# Nanobody mutations at a tryptophan-containing site on phosphoribosylanthranilate isomerase

A tryptophan in a loop near the C-terminus marks the site studied here on N-(5'-phosphoribosyl)anthranilate isomerase from Kickxellaceae. The binder is a 112-residue nanobody. All structures and changes in binding come from a computational model that evaluates predicted interfaces, and none is measured.

Target sequence: MPNEKQCPSVVVKTCGVQTVEAAAAATEAGADVVGVIFAPSGRVIDVARAQEIARAIRVTQKGMGSNEMVEDHASDNSSEAPMLTSDLHERISRDSTTNEYFSKCYQHIFGQTRRRPLLAGVFQNQDVEYIISVARSVPLDLVQLHGSEPLDMARNIPVPVIKVFHVDDQFSLDSNSDMFQTFYHSIILLDTKVGGTDQQGGKGVSFDWSIARQVADKGVPFMMAGGLTAENVAQAVAVGQPWGVDVSSGIETNKTKDPTKIRAFVNNAKCG

Starting nanobody: EVQLVESGGGLVQAGGSLRLSCVASGITVSSSLLAWYRQPPGNERDWVATIAGRATAYADSVKGRFTVSRDNAKNTLYLQMNSLEPEDTATYYCWDRFNQIWGQGTLVTVSS

In silico complex, binder last:
Amino acid sequence: MPNEKQCPSVVVKTCGVQTVEAAAAATEAGADVVGVIFAPSGRVIDVARAQEIARAIRVTQKGMGSNEMVEDHASDNSSEAPMLTSDLHERISRDSTTNEYFSKCYQHIFGQTRRRPLLAGVFQNQDVEYIISVARSVPLDLVQLHGSEPLDMARNIPVPVIKVFHVDDQFSLDSNSDMFQTFYHSIILLDTKVGGTDQQGGKGVSFDWSIARQVADKGVPFMMAGGLTAENVAQAVAVGQPWGVDVSSGIETNKTKDPTKIRAFVNNAKCG
Amino acid sequence: EVQLVESGGGLVQAGGSLRLSCVASGITVSSSLLAWYRQPPGNERDWVATIAGRATAYADSVKGRFTVSRDNAKNTLYLQMNSLEPEDTATYYCWDRFNQIWGQGTLVTVSS
């Protein structure tokens, strides 16, 4: 079947993965990114475990977000080295607008059907030399900076960087101009901050996602996190218009990654 | 090449109905994130409705009156507009979020 898919679909990141079994389940469900955490948290892992996960996702057949699997004739990236930040930036004109820069980053990073998810490592306010060492050792395809790291740090990291920005009711494009700087991070991740009310019905959730749409209205791609579940992700995509979604606790049962929830999440984000 | 072509605009009296169409080429509407926006005369473009997979979302000003849908066989996005008000007067645009492509627009004029 030629051209089964002509457009990028919503990118799905499943984060806080701690086991080979969870990584395989995420891969089989069709996640595009598997996230592992090196920052202190209840979901932290060490480099050896991350290496096991890296091997597992590279040998597991990837799903497409439904009962379909990635076909054998799809691009084979099982042995492909991580894309270097320098190679990515060489492919993008220095005269690019903000929209063009971030769109091309997504297209180069996610724009072909992959047989394997990318592996992201999550760090928070850690030394850049440590981050580089981990990224090379695992190896990581992406680095996520989750803390208050200066954007300059991203220029020292050899693989593309996801930078997290926390968005609240005071959000404005003018006060968040750092988010839109080009040739630092490659992927914007909005972590929607909702005080206590995100556990209430749709009111709190809908309000938060409308704030994220301000970025979408400027044509800038971003990934969206914060309280996402299989039950709300389709609505989150419709309201916020992200190019990607990121989930951690929303795919867990008893603090363990749940393959049924993972599959439902990926299906609802991509297919509905 | 991705193209979006809107049609179905026109003059309608308040309280009336109109259905807009957006025919897509170069993309598959079933797997796309598509939206309707509108630009009232002399104003900025405002979001109207989005369809993503099976989910839909609407601006508060049109909830209950407008319905976004698609016909995958015709690769077409629709906006059914009921109970039209003069404030709905605008040029309506189809938007493909992922390719960042706008259609040319179709004018809707609602007379009192």
């Amino acid at each position: 079947m030629p051209n089964e898919k002509q457009c990028p679909s919503v990118v799905v990141k499943t984060c806080g993965v701690q086991t080979v079994e969870a990584a395989a389940a995420a891969t089989e469900a069709g996640a595009d990114v598997v996230g592992v955490i090196f920052a202190p948290s209840g979901r932290v892992i060490d480099v050896a475990r991350a290496q096991e996960i890296a091997r597992a996702i590279r040998v597991t057949q990837k799903g497409m977000g439904s009962n379909e699997m990635v076909e054998d004739h799809a691009s084979d990236n099982s042995s492909e080295a991580p894309m270097l930040t320098s190679d990515l930036h060489e492919r993008i004109s220095r005269d690019s607008t903000t929209n063009e820069y971030f769109s091309k980053c997504y297209q180069h990073i996610f724009g072909q059907t992959r047989r394997r998810p990318l592996l992201a490592g999550v760090f928070q306010n850690q030394d850049v030399e440590y981050i580089i060492s981990v990224a090379r050792s695992v190896p990581l395809d992406l680095v996520q900076l989750h803390g208050s790291e200066p954007l300059d740090m991203a220029r020292n990291i050899p693989v593309p960087v996801i930078k997290v920005f926390h968005v609240d009711d005071q959000f404005s494009l003018d006060s968040n101009s750092d988010m839109f700087q080009t040739f630092y991070h490659s992927i914007i991740l909005l972590d929607t901050k909702v005080g206590g009310t995100d556990q209430q019905g749709g009111k709190g959730v809908s309000f938060d996602w409308s704030i994220a749409r301000q970025v979408a209205d400027k044509g800038v791609p971003f990934m969206m996190a914060g309280g996402l579940t299989a039950e709300n992700v389709a609505q989150a995509v419709a309201v916020g218009q992200p190019w990607g979604v990121d989930v951690s606790s929303g795919i867990e049962t008893n603090k363990t990654k749940d393959p049924t929830k993972i599959r439902a999440f990926v299906n609802n984000a991509k297919c509905g | 090449e991705v193209q979006l072509v809107e049609s179905g605009g026109g003059l309608v009296q308040a309280g009336g109905s109109l259905r807009l169409s957006c025919v897509a080429s170069g993309i598959t509407v079933s797997s796309s994130l598509l939206a309707w926006y509108r630009q009232p005369p002399g104003n900025e473009r405002d979001w109207v409705a989005t369809i993503a997979g099976r989910a839909t979302a609407y601006a508060d000003s049109v909830k209950g009156r407008f319905t976004v849908s698609r016909d995958n066989a015709k690769n077409t996005l629709y906006l059914q507009m009921n109970s039209l008000e003069p404030e709905d007067t605008a040029t309506y645009y189809c938007w493909d979020r992922f390719n960042q492509i706008w259609g040319q627009g179709t004018l809707v004029t609602v007379s009192s």

Residues are numbered sequentially along each chain, without an antibody numbering scheme. Initially, the nanobody's Arg97, Phe98 and Gln100, all in CDR3, surround the target's Trp243. CDR2 lies along the target helix bearing Ala234 and Ala238, while framework residues Tyr37 and Trp47 meet the target's Asp217 and Arg213. Each round is compared with the parent sequence, the best design up to that point.

## 1. T28I + L33I

The predicted effect of T28I + L33I is strongly negative. In the parent's CDR1, Thr28 has no stable contact, and Leu33 rests against the target's Val237 and Gln241. Isoleucine branches closer to the backbone than leucine and could fit differently, but the variant has no reliable pose in which to check this. Neither mutation is kept.

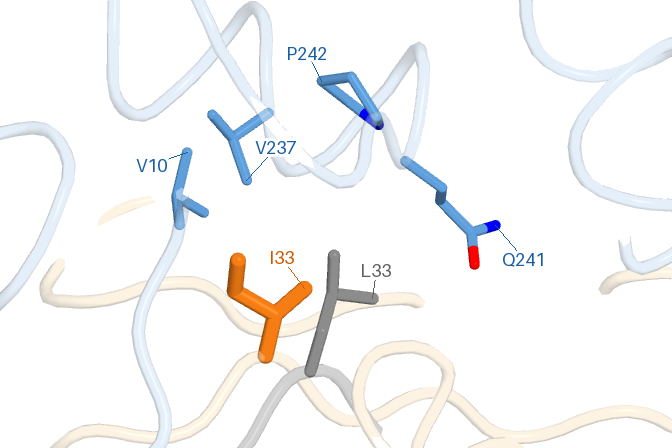
L33I near the target's Val237 and Gln241, with the old side chain in gray, the new one in orange and target residues in blue. The close-ups each come from a single predicted structure, whose polar contacts are dashed; the description keeps to bonds found in a majority of the models.

## 2. L33I + A52Y

L33I + A52Y is predicted to strengthen binding and becomes the parent. Ile33 retains the target's Val237 but loses Gln241. In CDR2, Ala52 touches only the target's Ala238, whereas Tyr52 reaches Val10, Ala234, Val237, Ala269 and Gly272 and hydrogen-bonds to the backbone of Ala269 and Lys270. A ring with a polar tip plausibly suits these small nonpolar residues and their exposed backbone, although the round does not separate the two mutations.

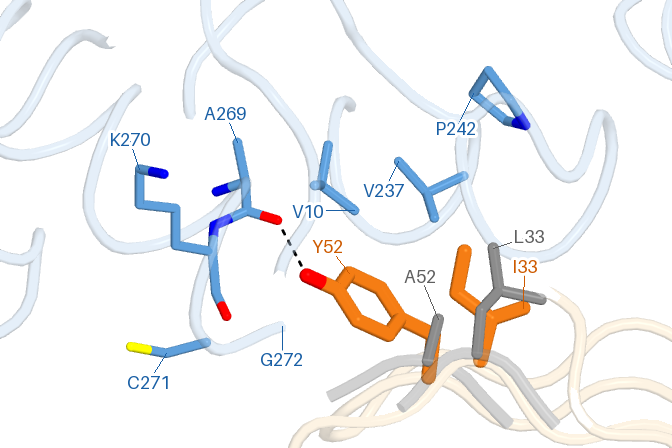
A52Y and L33I, with the target's Val10, Val237 and Ala269 to Gly272.

## 3. Q100Y

Q100Y is superior by the score and is carried forward. This CDR3 position exchanges contact with the target's Trp243 for packing against its Asn99, Lys218 and Gly219. The nanobody's Ile33 and Trp95 also gain contact with the target's Gln241, and Arg97 rearranges its hydrogen bonds. The benefit may therefore reflect both the broader tyrosine surface and a resettling of nearby side chains.

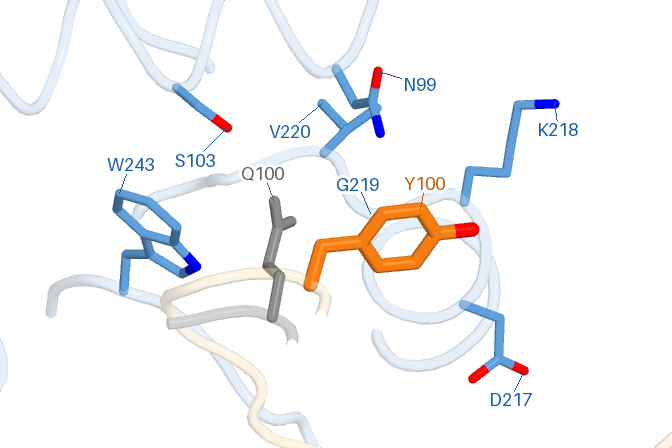
Q100Y among the target's Asn99, Lys218, Gly219 and Trp243.

## 4. T50R + R54T

With T50R + R54T, the nanobody is far less likely to bind, by the model, and both CDR2 mutations are dropped. The parent's Thr50 sits against the target's Ala238 and hydrogen-bonds to its backbone and to Gln241, while Arg54 only grazes Gly272. No dependable pose emerges. Crowding by a long, charged arginine at position 50 is a possible cause.

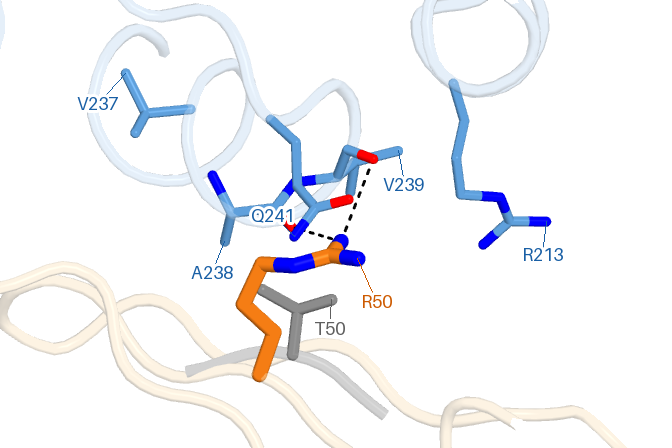
T50R beside the target's Arg213, Ala238 and Gln241.

## 5. T28P + Y52A + Y100I

T28P + Y52A + Y100I is predicted to weaken binding greatly, so the parent stands. Pro28 loses threonine's faint contact with the target's N-terminus. Ala52 keeps only Ala238 from the tyrosine's broad footprint, and Ile100 merely brushes the target's Asn99, Ser103 and Gly219. Removing both aromatic rings probably costs considerable packing, but their individual shares are unresolved.

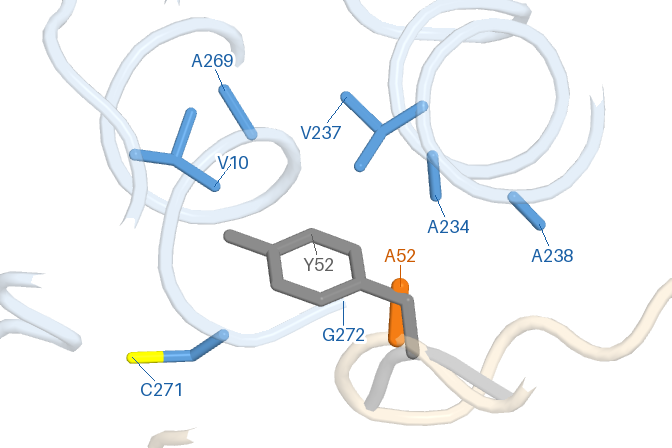
Y52A, with the target's Val10, Val237, Ala238 and Ala269.

## 6. S31T + Y52S

S31T + Y52S is far inferior by the score and is discarded. The parent's Ser31, in CDR1, scarcely meets the target's Pro8, while Tyr52 spans the surface from Val10 to Ala269. Serine retains a hydroxyl but is presumably too short to cover that distance. The variant's pose is too uncertain to confirm this.

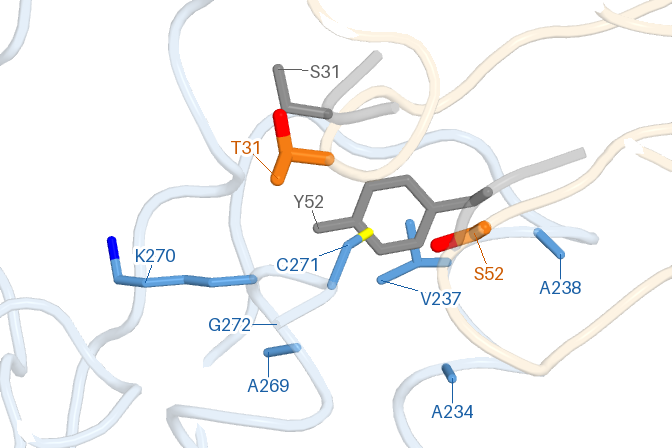
Y52S and S31T, with target residues including Val237, Ala269 and Gly272.

## 7. I33T + A57S + R97L

The model predicts I33T + A57S + R97L to be very harmful, and none is retained. Threonine and serine add polarity where Ile33 meets the target's Val237 and Ala57 meets Ala238 and Val239. Leucine cannot supply the side-chain hydrogen bonding of Arg97, which engages the backbone of the target's Val220 and Gln241. Any of these could matter, and no credible pose distinguishes them.

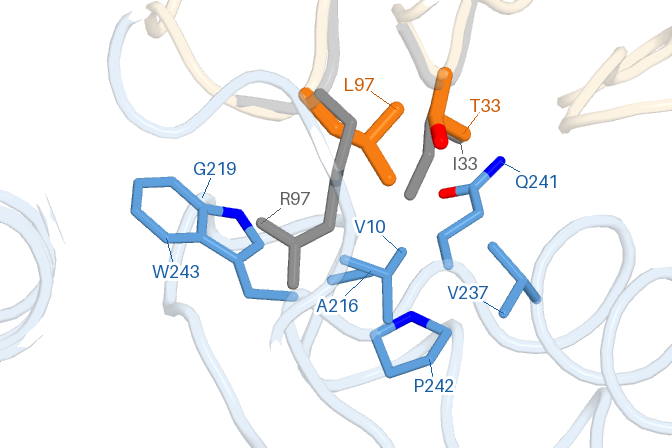
R97L and I33T laid onto the parent's pose, near the target's Val237, Gln241 and Trp243.

## 8. T28I

T28I alone is predicted to be harmless but brings no clear gain, and the parent is unchanged. Thr28 skims the target's Glu4 and Lys5, whereas Ile28 packs against Cys7. Both mutations from round 1 have now appeared in tolerated variants, so that loss may depend on their combination or on the earlier background.

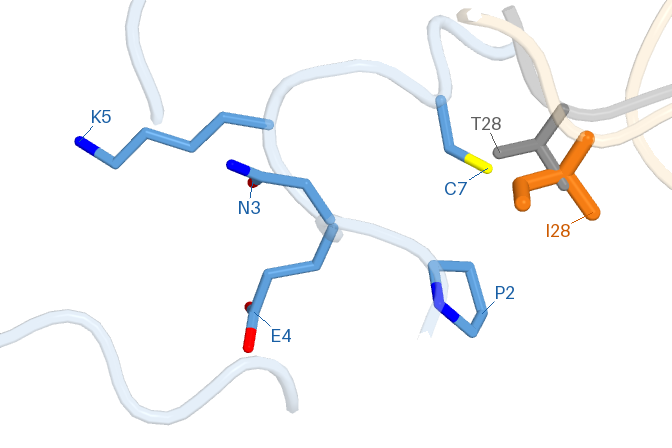
T28I alongside the target's Glu4, Lys5 and Cys7.

## 9. I27G + S31R + Y100Q

For I27G + S31R + Y100Q the predicted effect is positive, and all three enter the parent sequence. Position 27 has no stable contact before or after. Arg31 extends to the target's Cys7 and Ser9, where serine only grazed Pro8, and the nanobody's Thr28 now reaches Cys7 too.

The restored Gln100 gives up the tyrosine's packing, but hydrogen-bonds to the target's Asn99, Ser103 and Gly219 backbone and lies against Trp243. Given round 3, glutamine is not necessarily the better residue, since the CDR1 mutations could account for the gain.

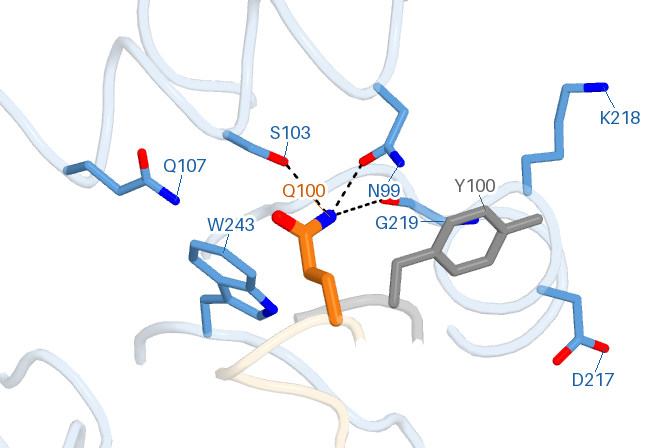
Y100Q with the target's Asn99, Ser103, Gly219 and Trp243.

## 10. Y52A

Y52A is predicted to weaken binding and is rejected. Alanine retains the target's Ala238 but loses Val10, Val237, Ala269 and Gly272, along with the hydrogen bond to the Ala269 backbone. This single mutation isolates the contribution of Tyr52 and supports the inference that its reach mattered in round 2.

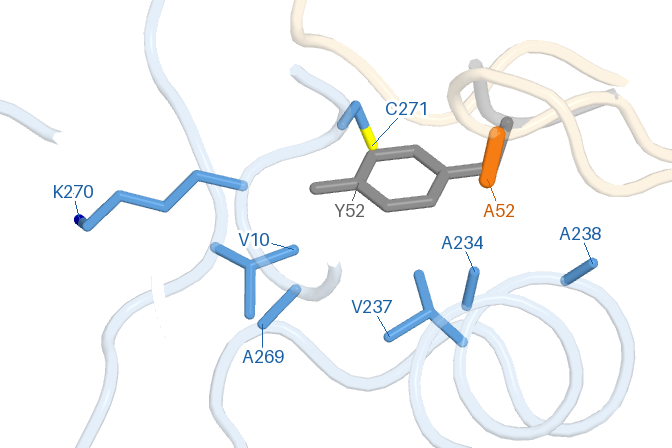
Y52A facing the target's Val10, Val237, Ala238 and Ala269.

## 11. Y52G + F98R

Y52G + F98R makes binding much less likely, by the model, and is not adopted. Glycine removes the side chain at position 52 altogether. Arginine places a charge where Phe98, in CDR3, nestles against the target's Pro8, Ser9, Val10 and Trp243. Both changes could undermine nonpolar packing, though the model settles on no pose.

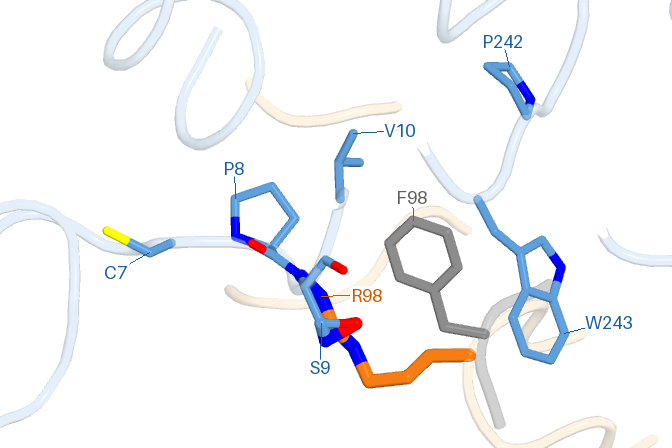
F98R near the target's Pro8, Ser9, Val10 and Trp243.

## 12. Y52H

Y52H is about level with the parent by the score, and tyrosine stays. Histidine has a smaller footprint but preserves packing on the target's Val237 and the hydrogen bond to the Ala269 backbone. Meanwhile, CDR1 loses the target's Cys7, and Arg31 gains a hydrogen bond to the backbone of Met64. Comparison with alanine suggests that a ring able to reach Val237 and donate a hydrogen bond is sufficient.

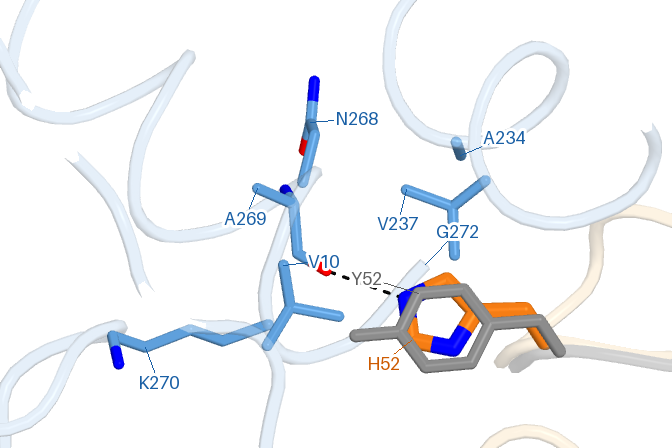
Y52H beside the target's Val237 and Ala269.

## 13. A55G + R97N + F98N

The predicted effect of A55G + R97N + F98N is severely negative, leaving the parent in place. Glycine removes the methyl group that Ala55 sets against the target's Ala234. The short, polar asparagines probably cannot cover Trp243 as Arg97 and Phe98 do. Without a trustworthy pose, the loss cannot be assigned to one mutation.

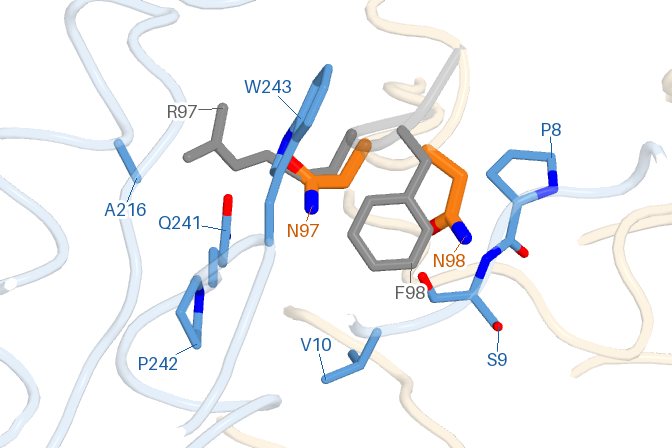
R97N and F98N laid onto the parent's pose, near the target's Val10, Gln241 and Trp243.

## 14. T50F + N99S

T50F + N99S is markedly inferior by the score and is set aside. Phe50 packs against the target's Arg213 and Gln241, but loses threonine's contact with Ala238 and its hydrogen bond to Gln241. In CDR3, Ser99 loses asparagine's contact with the target's Pro8. The hydrogen bond from Tyr37 to the target's Asp217 and the CDR1 contacts with Cys7 also disappear, suggesting that the bulky ring may displace the nanobody.

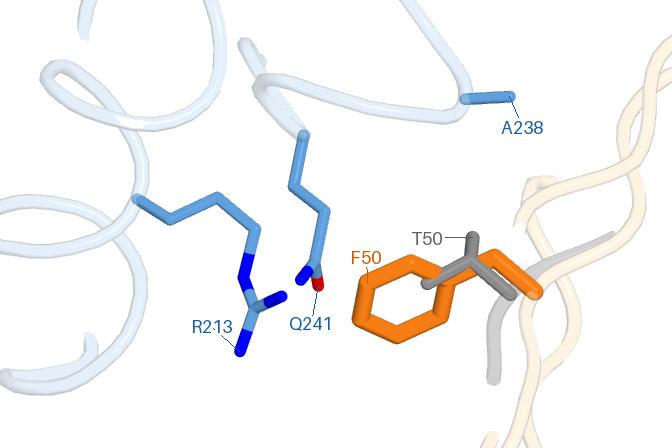
T50F with the target's Arg213, Ala238 and Gln241.

## 15. S32A + A57Y

A large weakening of binding is predicted for S32A + A57Y, and neither mutation is kept. The parent's Ser32, in CDR1, hardly touches the target's Pro8, while Ala57 lies close against Ala238 and Val239. Tyrosine may be too large for that space, although the variant yields no convincing pose to show a clash.

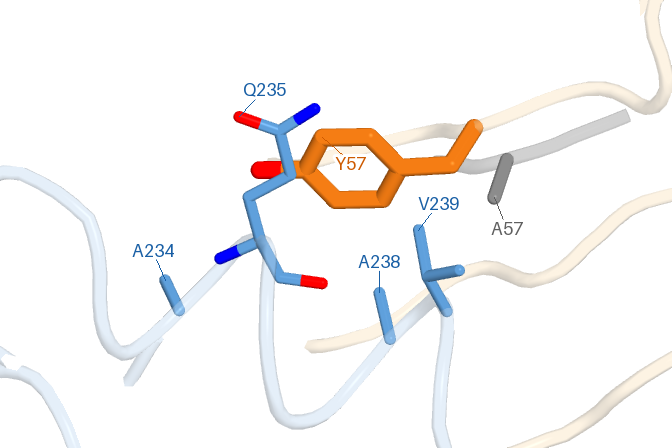
A57Y next to the target's Ala238 and Val239.

## 16. R97E + N99S

R97E + N99S is predicted to be highly harmful and is not carried forward. The parent's Arg97 packs against the target's Ala216, Gln241 and Trp243 and hydrogen-bonds to the Val220 and Gln241 backbone. Glutamate reverses the charge and cannot donate to backbone carbonyls. This is a plausible cause, but the pose is unresolved, and N99S, which alters a contact with the target's Pro8, also appears in the loss of round 14.

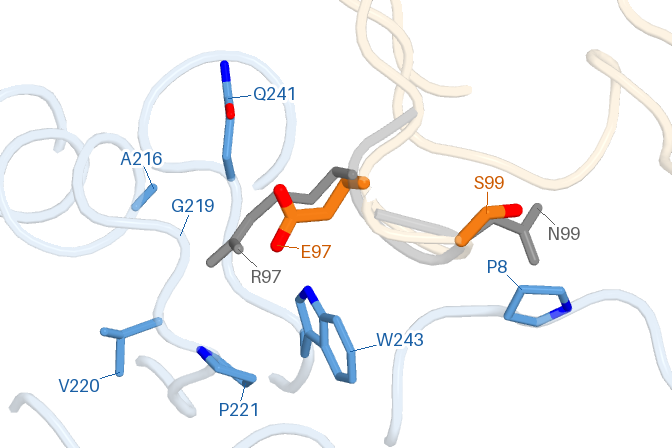
R97E and N99S laid onto the parent's pose, with the target's Pro8, Val220, Gln241 and Trp243.

## 17. R54K

The predicted effect of R54K is neutral, so the parent is retained. Arg54 makes only glancing contact with the target's Gly272, and Lys54 has no lasting contact. This position appears to contribute little to the interface.

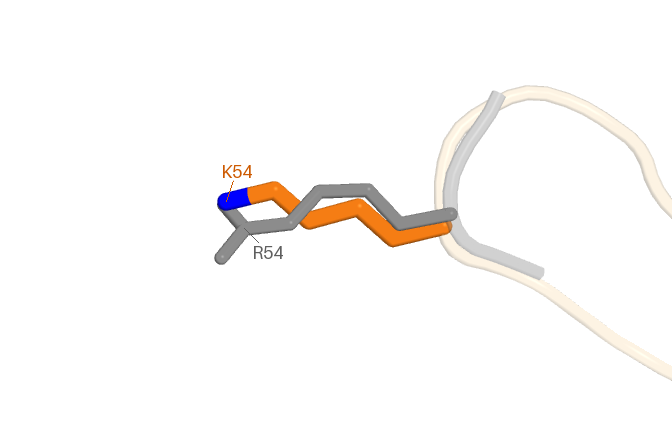
R54K, with no target residue close enough to be drawn.

## What the predictions favor at this site

The best design is that of round 9, which differs from the start by I27G + S31R + L33I + A52Y. It is far superior by the score, and its interface is modelled with confidence.

Final nanobody: EVQLVESGGGLVQAGGSLRLSCVASGGTVSRSILAWYRQPPGNERDWVATIYGRATAYADSVKGRFTVSRDNAKNTLYLQMNSLEPEDTATYYCWDRFNQIWGQGTLVTVSS

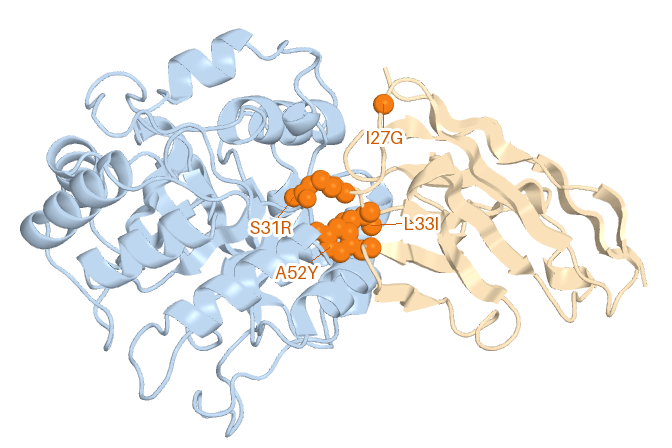
The final complex, with the target in pale blue, the nanobody in pale orange and the side chains that differ from the start as orange spheres.

The clearest predicted preference is for tyrosine or histidine at nanobody position 52, packing on the target's Val237 and hydrogen-bonding to the Ala269 backbone. Around the target's Trp243, the predictions favor keeping Arg97 for packing and backbone hydrogen bonds, and Phe98 for nonpolar contact. Along the Ala238 helix, they favor a compact, polar Thr50, small alanines at 55 and 57, and an aliphatic residue at 33. These preferences are less certain because they rest on combined mutations.

Glutamine and tyrosine at position 100 each occur in improved designs, as does Arg31, which reaches the target's N-terminal loop. Framework residues Tyr37 and Trp47 keep their contacts but are untested, while positions 28 and 54 accept the single substitutions tried. The predictions argue against small residues at 52, bulk at 50 or 57, and replacement of Arg97 or Phe98.